# Fitting a helical minibinder to an abasic site processing protein

The surface this binder covers on its target, an abasic site processing protein, is made mostly of beta strands, bordered by loops and a bit of helix. Leucine, valine and phenylalanine side chains lie along the strands, with polar residues around them. The 94-residue minibinder meets this surface mainly through its third and fourth helices.

Target sequence: MCGRLNIIDDPFSQYVSEQLGLEFSTSQKTELFPSEQIDCIVSSTEQKLFTLPLNWGIKPSWSKRLIINAQAESVVTKPTFSDAYAYHRVIVPCSGWYEWKQNELSEKTKYLFSAESHRPLYMAAVGYPQTLQVVTLTTKPTKHYSRYHHRMPLILTPQAAMQWLVPSIDRHDEILNSLVRDELWQVAKVS

Starting binder sequence: SDVAEELARLLRDGDFDIEALKRILERAGVDPESAEAFMHFFLPYIRRLLEAAKDGDPEERREFIEQVVRVFITLIRLLRRRGRIRLRDLDDDQ

Modelled complex:
């Protein structure tokens, strides 16, 4: 599951700014870890976009572990996520994400998923204004990605990211089915 | 502490003024763009809390004010620091 992000600056921030129509800036983080700040995109009630740093992950009182992801299939109904889904939709722009795959010898290989030429990838997420935290969404993998992990991040096109950020429709399932996913990423082994 | 007292006073008056709240963040060192972004992200949360507390007693209203104060202090702290957790300590899903 996606637990490590890649953010390459120049020209990443410029591309995000141009594609979504805001002044986005961030700093390079070859590996961005859970609990660290992510520069996220949020919208206002007037649908203007803003950059806001949020900490990656929540730690509910019932959990002994930091929770960094929510499954899109249940985010509407689970109490931990349902208010965030309804009111605090967030976009996490990144250059890529890492995943580890275990072989038959229990050895883990690190892979980087990214787009060419530092093209931004837009990860769907939900936010927690009471604690300034963010949780990224996962979904069922594509056939290609299932070779690496049984869950993949929910990566959206720029247009679908704008739809995600703006209150739109009555039902979670309709939004997920209508959001166009960005599947033009590639995978490379990292050492 | 001065931030906490100013916030509590503003919220006790029963009307939150977006610009007054934003100026409090800016005086605490938050850049104007981050303060504006936070206020827009924060408003739906505050409004839900006000609606939930509107039939509540004075203790519930005090708890609301304390919660908003904690969020603002947390924002300031968050902007000044970062944390980390190693990958092997993470839960893939809830």
């Amino acid at each position: 599951m996606c637990g490590r992000l890649n953010i390459i600056d120049d020209p990443f921030s410029q591309y995000v700014s141009e594609q979504l129509g805001l002044e986005f800036s961030t700093s390079q983080k070859t590996e961005l870890f859970p609990s660290e700040q992510i520069d996220c995109i949020v919208s206002s009630t007037e649908q203007k976009l803003f950059t806001l740093p949020l900490n990656w992950g929540i730690k509910p009182s019932w959990s002994k572990r930091l929770i960094i992801n929510a499954q899109a299939e249940s985010v509407v109904t689970k109490p931990t996520f349902s208010d965030a889904y309804a009111y605090h939709r967030v976009i996490v722009p990144c250059s890529g994400w890492y995943e580890w795959k275990q072989n038959e010898l229990s050895e883990k290989t690190k892979y980087l998923f990214s787009a060419e030429s530092h093209r931004p990838l837009y990860m769907a997420a939900v936010g927690y204004p009471q604690t300034l935290q963010v949780v990224t969404l996962t979904t069922k993998p594509t056939k290609h990605y299932s070779r690496y992990h049984h869950r993949m991040p929910l990566i959206l096109t720029p247009q679908a990211a704008m739809q995600w950020l703006v209150p739109s429709i009555d039902r979670h399932d309709e939004i997920l089915n209508s959001l166009v996913r960005d599947e033009l990423w590639q995978v490379a082994k990292v050492s | 502490s001065d931030v906490a007292e100013e916030l509590a006073r503003l919220l006790r008056d029963g009307d939150f003024d977006i610009e007054a709240l934003k100026r409090i963040l800016e005086r605490a060192g938050v850049d104007p763009e981050s303060a504006e972004a936070f206020m827009h992200f924060f408003l739906p949360y505050i409004r839900r809390l006000l609606e939930a507390a509107k039939d509540g007693d004075p203790e519930e209203r005090r708890e609301f004010i304390e919660q908003v104060v904690r969020v603002f202090i947390t924002l300031i702290r968050l902007l000044r620091r970062r944390g980390r957790i190693r990958l092997r300590d993470l839960d893939d899903d809830q």

Every structure and every effect on binding described here is computed, with nothing measured in the lab. Each trial makes one or two replacements in the running best, which at first is the starting design.

## Trial 1: F41A+D91T

Binder F41, on helix 3, nestles among target V42, L52, L54, H88, V90, G127 and P129. Binder D91, in a loop near the C-terminus, touches target R65. In the predictions, the F41A+D91T variant looks like a far worse binder than the running best.

No reliable bound arrangement emerges, and the pair is dropped. Trimming a phenyl ring to a methyl group could leave a hydrophobic pocket empty, but the trial cannot separate that from the loss of the aspartate.

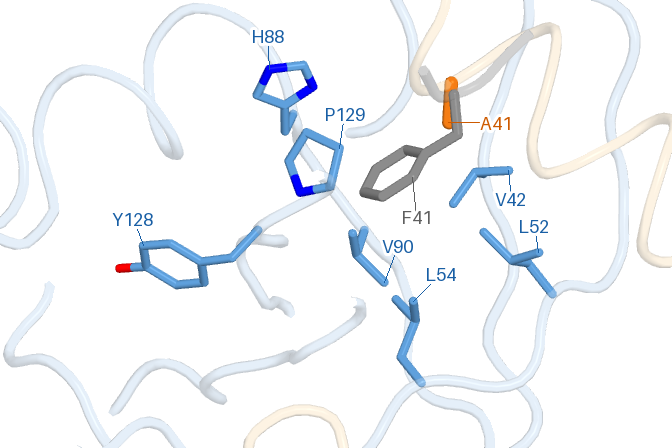
F41A laid onto the earlier design's pose near target V42, L52, L54 and H88, with the old side chain gray, the new one orange and target residues blue. The close-ups each come from a single predicted structure, whose polar contacts are dashed; the discussion ignores those that don't recur across predictions.

## Trial 2: F41L

Here leucine replaces binder F41, the ring that reaches target V42, L52 and their neighbours. If the binder is given F41L, it will likely bind the target far worse.

The model cannot place this variant with confidence, so phenylalanine stays. Leucine is hydrophobic too, which suggests that the pocket is also sensitive to shape.

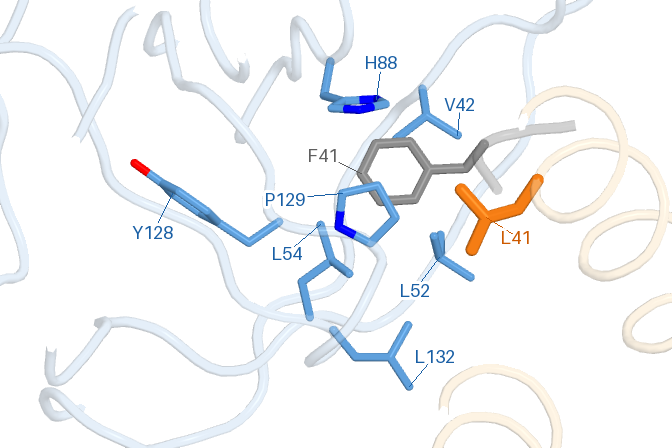
F41L among target V42, L52, L54, H88 and P129.

## Trial 3: H40I

Binder H40, on helix 3, rests against target S44 and F50. The binder with H40I is expected to bind the target less avidly than the running best.

Isoleucine touches the same residues, but the binder shifts. Its F38 leaves target L132, and its L78 loses both contact with target N55 and a backbone hydrogen bond with target Q37. Those distant losses may be the cost, and the replacement is set aside.

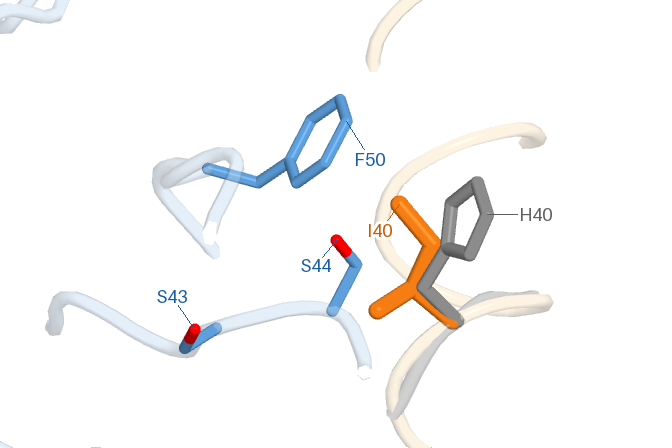
H40I beside target S43, S44 and F50.

## Trial 4: F41Y

Tyrosine adds a hydroxyl to the ring of binder F41, which sits between the target's strand residues and the loops carrying H88 and P129. The F41Y variant is predicted to be a worse binder than the running best.

It has no dependable pose and is not kept. The hydroxyl may lack room, or a hydrogen-bonding partner, in this largely nonpolar pocket.

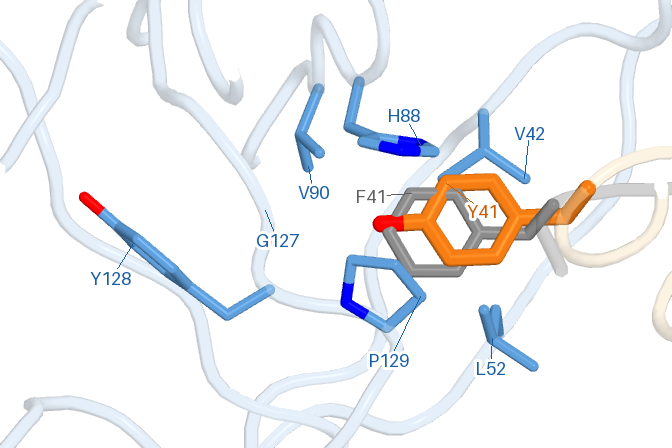
F41Y with target V42, L52, H88, V90 and P129.

## Trial 5: V71T

Binder V71, on helix 4, leans on target Q130. With V71T, the binder will likely bind the target better.

Threonine is about the size of valine and keeps that contact, while adding a hydrogen bond to the backbone of target Q130. A polar group plausibly suits this loop edge. The pose also shifts, separating binder F41 from target H88 and costing binder L78 its Q37 hydrogen bond and N55 contact. Trial 3 shares those L78 losses, so they cannot alone decide an outcome. V71T joins the running best.

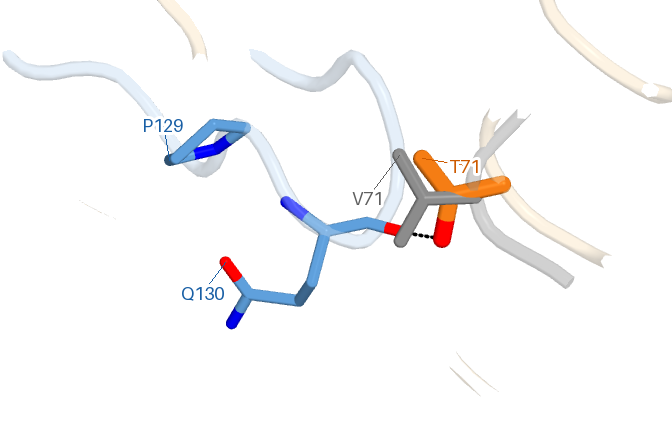
V71T next to target P129 and Q130.

## Trial 6: E36D+F41M

Binder E36 lies against target F50, while binder F41 occupies the pocket lined by target V42, L52 and L54. The binder with E36D+F41M should, by prediction, bind far less avidly than the running best.

The complex is too uncertain to read contacts from, and neither replacement is kept. Aspartate has a shorter reach than glutamate, and methionine is more flexible than phenylalanine. Either change, or both, could be responsible.

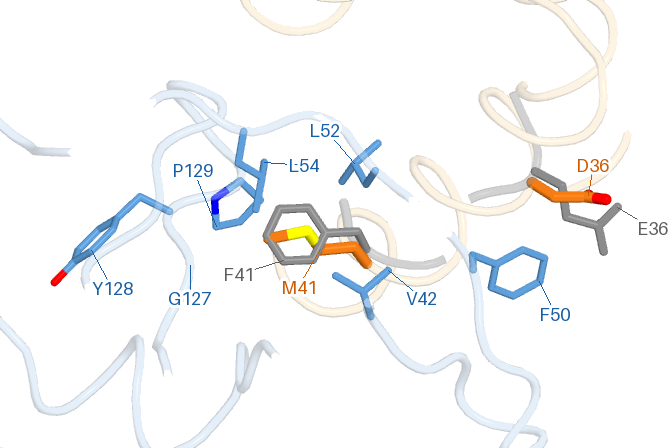
E36D+F41M with target V42, F50, L52, L54 and P129.

## Trial 7: L75Y

Binder L75, on helix 4, touches target L132. The L75Y variant looks like a better binder than the running best in the model.

Tyrosine keeps that contact and extends to target L52. Binder T74 also meets target L132, although binder L79 loses target P53. The larger ring probably helps by covering the hydrophobic surface between the target's two leucines. The running best now carries V71T+L75Y.

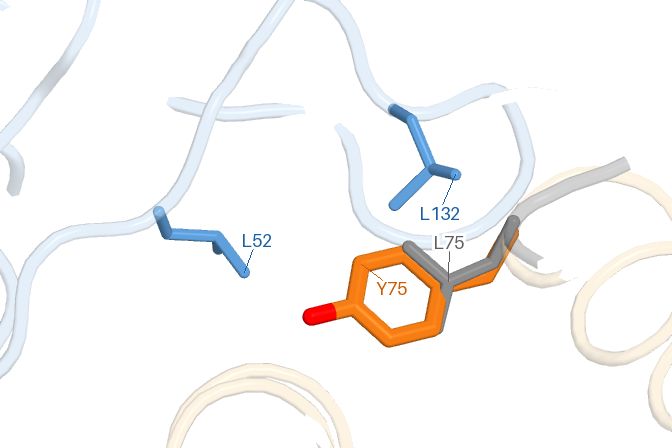
L75Y with target L52 and L132.

## Trial 8: T71V+L78I

Binder T71 hydrogen-bonds to the backbone of target Q130, and binder L78 contacts target Q37 and P53. Given T71V+L78I, the binder is expected to bind the target better.

The restored valine gives up the hydrogen bond but touches both Q130 and L132 on the target. Binder I78 keeps target P53 and trades Q37 for L132. Binder Y45 also loses a hydrogen bond to target Q130. Closer nonpolar packing around L132 may outweigh the polar losses, though neither replacement can be credited alone. Both are adopted, leaving L75Y+L78I as the differences from the start.

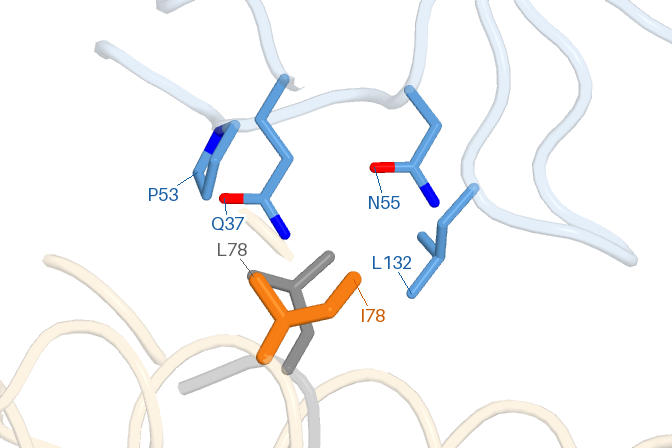
L78I with target Q37, P53, N55 and L132.

## Trial 9: H40I

Binder H40 still rests on target S44 and F50, now in a design with an altered helix 4. The binder with H40I should bind more avidly than the running best, according to the prediction.

Isoleucine has the same partners as histidine, while binder A37 gains contact with target L52 and binder F41 with target V90. The replacement that hurts in trial 3 is carried forward here. Perhaps the changes on helix 4 let helix 3 settle more closely with a nonpolar side chain against target F50.

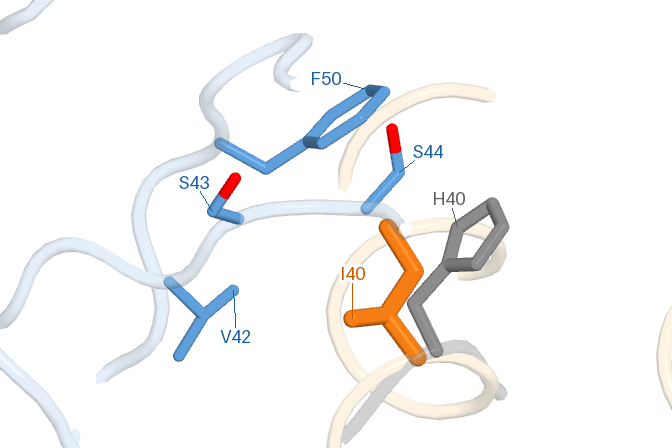
H40I near target V42, S43, S44 and F50.

## Trial 10: P32S

Binder P32, early in helix 3, has no lasting contact with the target. The P32S variant looks like neither a better nor a worse binder than the running best in the predictions.

Serine also stays clear of the target, which probably explains the indifference. Proline is retained.

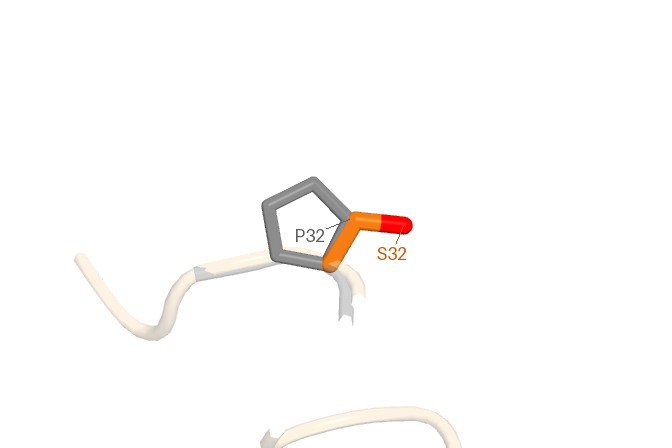
P32S, with no target residue close enough to be drawn.

## Trial 11: F42W

Binder F42, on helix 3, touches target P129. If the binder is given F42W, it will likely bind the target worse.

Tryptophan touches the same proline and finds no new partner. The contacts do not explain the decline, though the bulkier ring may be harder to accommodate. F42 stays.

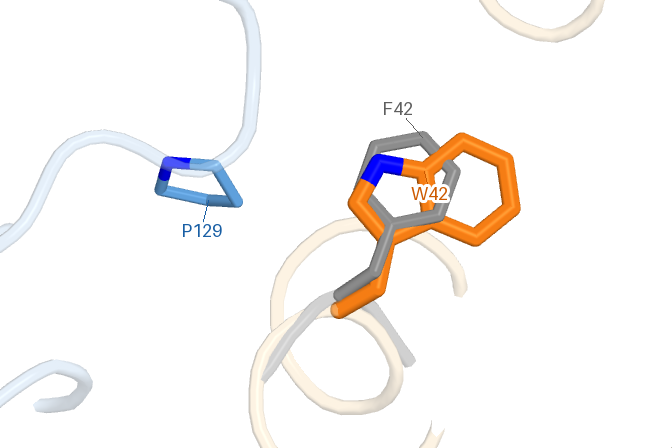
F42W beside target P129.

## Trial 12: A37L

Binder A37 points its methyl group at target F50 and L52. The binder with A37L is predicted to bind far less avidly than the running best.

Leucine reaches the same residues, but binder F41, one helical turn away, loses target V90, Y128 and L132. The extra bulk seems to prop helix 3 away from the surface, keeping the ring from seating fully. Alanine is kept.

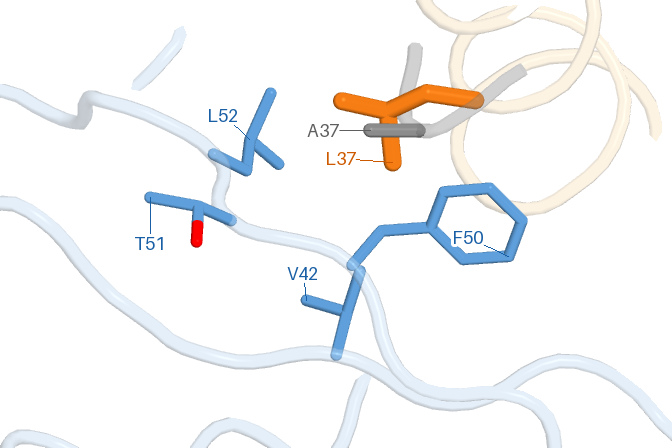
A37L with target V42, F50, T51 and L52.

## Trial 13: F41K

In the running best, binder F41 contacts target V42, L52, L54, H88, V90, G127, Y128, P129 and L132, and makes a backbone hydrogen bond with H88. The F41K variant is modelled as a far worse binder than the running best.

No convincing pose is found, and lysine is rejected. Burying its charged amine among mostly nonpolar side chains would probably be costly.

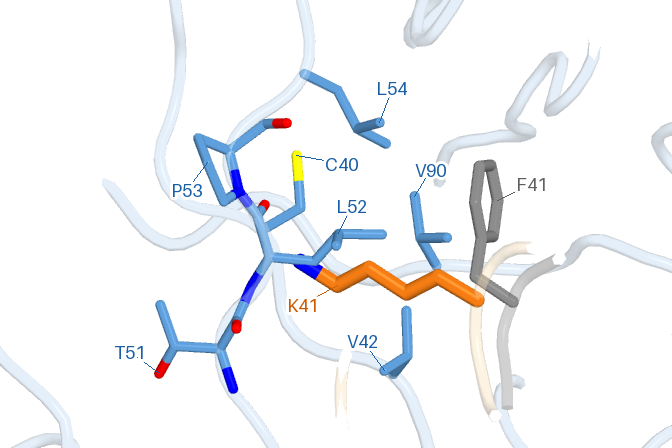
F41K laid onto the earlier design's pose, near target V42, L52, L54 and V90.

## Trial 14: Y45R

Binder Y45, on helix 3, lies across target P129 and Q130. With Y45R, the binder will likely bind the target worse.

Arginine keeps both contacts and hydrogen-bonds to target Q130, as binder Q67 now does too. The added bonds do not account for the result. A flat ring may simply cover the proline better than a flexible, charged chain, and exposed hydrogen bonds must compete with water. Y45 remains.

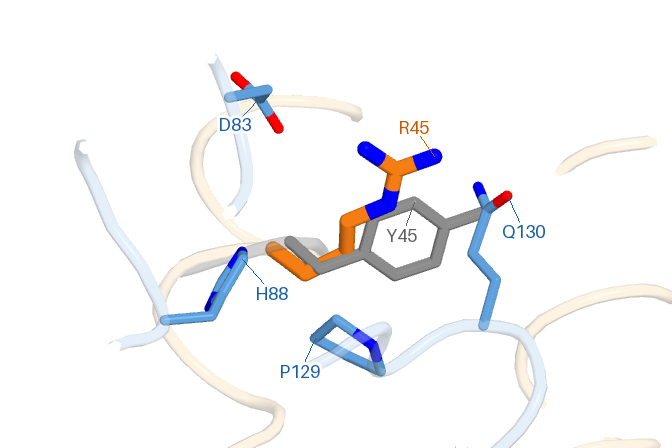
Y45R with target D83, H88, P129 and Q130.

## Trial 15: F41I

Isoleucine, branched close to the backbone, replaces binder F41 in the pocket spanning target V42, L52, V90 and P129. The binder with F41I is expected to bind about as avidly as the running best.

Isoleucine touches less of the pocket, keeping target L52, H88, G127 and P129, but binder I40 picks up target V42 and S43. That neighbour may be compensating, so an aromatic ring is apparently not essential here. Leucine was tried in a different background, which prevents a direct comparison. With no gain, F41 stays.

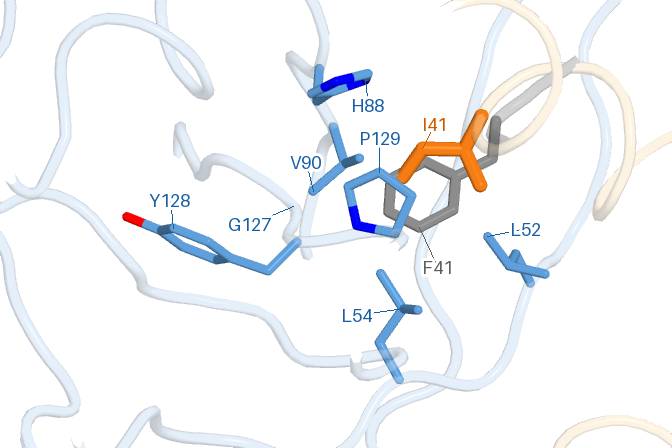
F41I among target L52, L54, H88, G127 and P129.

## The resulting design and what the target favors

The overall best is the design from trial 9, carrying H40I+L75Y+L78I. It is predicted to bind far better than the start, with a confidently modelled interface.

Final binder sequence: SDVAEELARLLRDGDFDIEALKRILERAGVDPESAEAFMIFFLPYIRRLLEAAKDGDPEERREFIEQVVRVFITYIRILRRRGRIRLRDLDDDQ

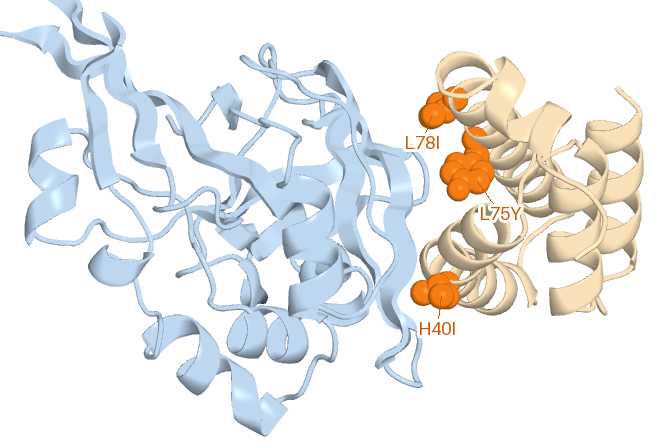
The whole final complex, with the target pale blue, the binder pale orange and side chains that differ from the start as orange spheres.

The predictions favor a well-fitted hydrophobic side chain at binder position 41, in the pocket around target V42, L52, L54 and V90. Phenylalanine serves throughout, and isoleucine matches it in the final background. Nearby, they favor a small alanine at binder position 37, and phenylalanine at 42 and tyrosine at 45 against target P129. Isoleucine at binder position 40, facing target F50, helps only after helix 4 has changed.

On that helix, the predictions favor covering target L52, P53 and L132 with binder Y75 and I78, accompanied by V71, although threonine at 71 helps in the starting background. Polar contacts border this core, with binder R48 hydrogen-bonding to target H88 and binder R82 forming a salt bridge with target D39, but neither is tested by replacement.

The changes to avoid, by these predictions, are leucine, tyrosine or lysine at binder position 41, extra bulk at 37 or 42, and arginine at 45, even though it brings new hydrogen bonds.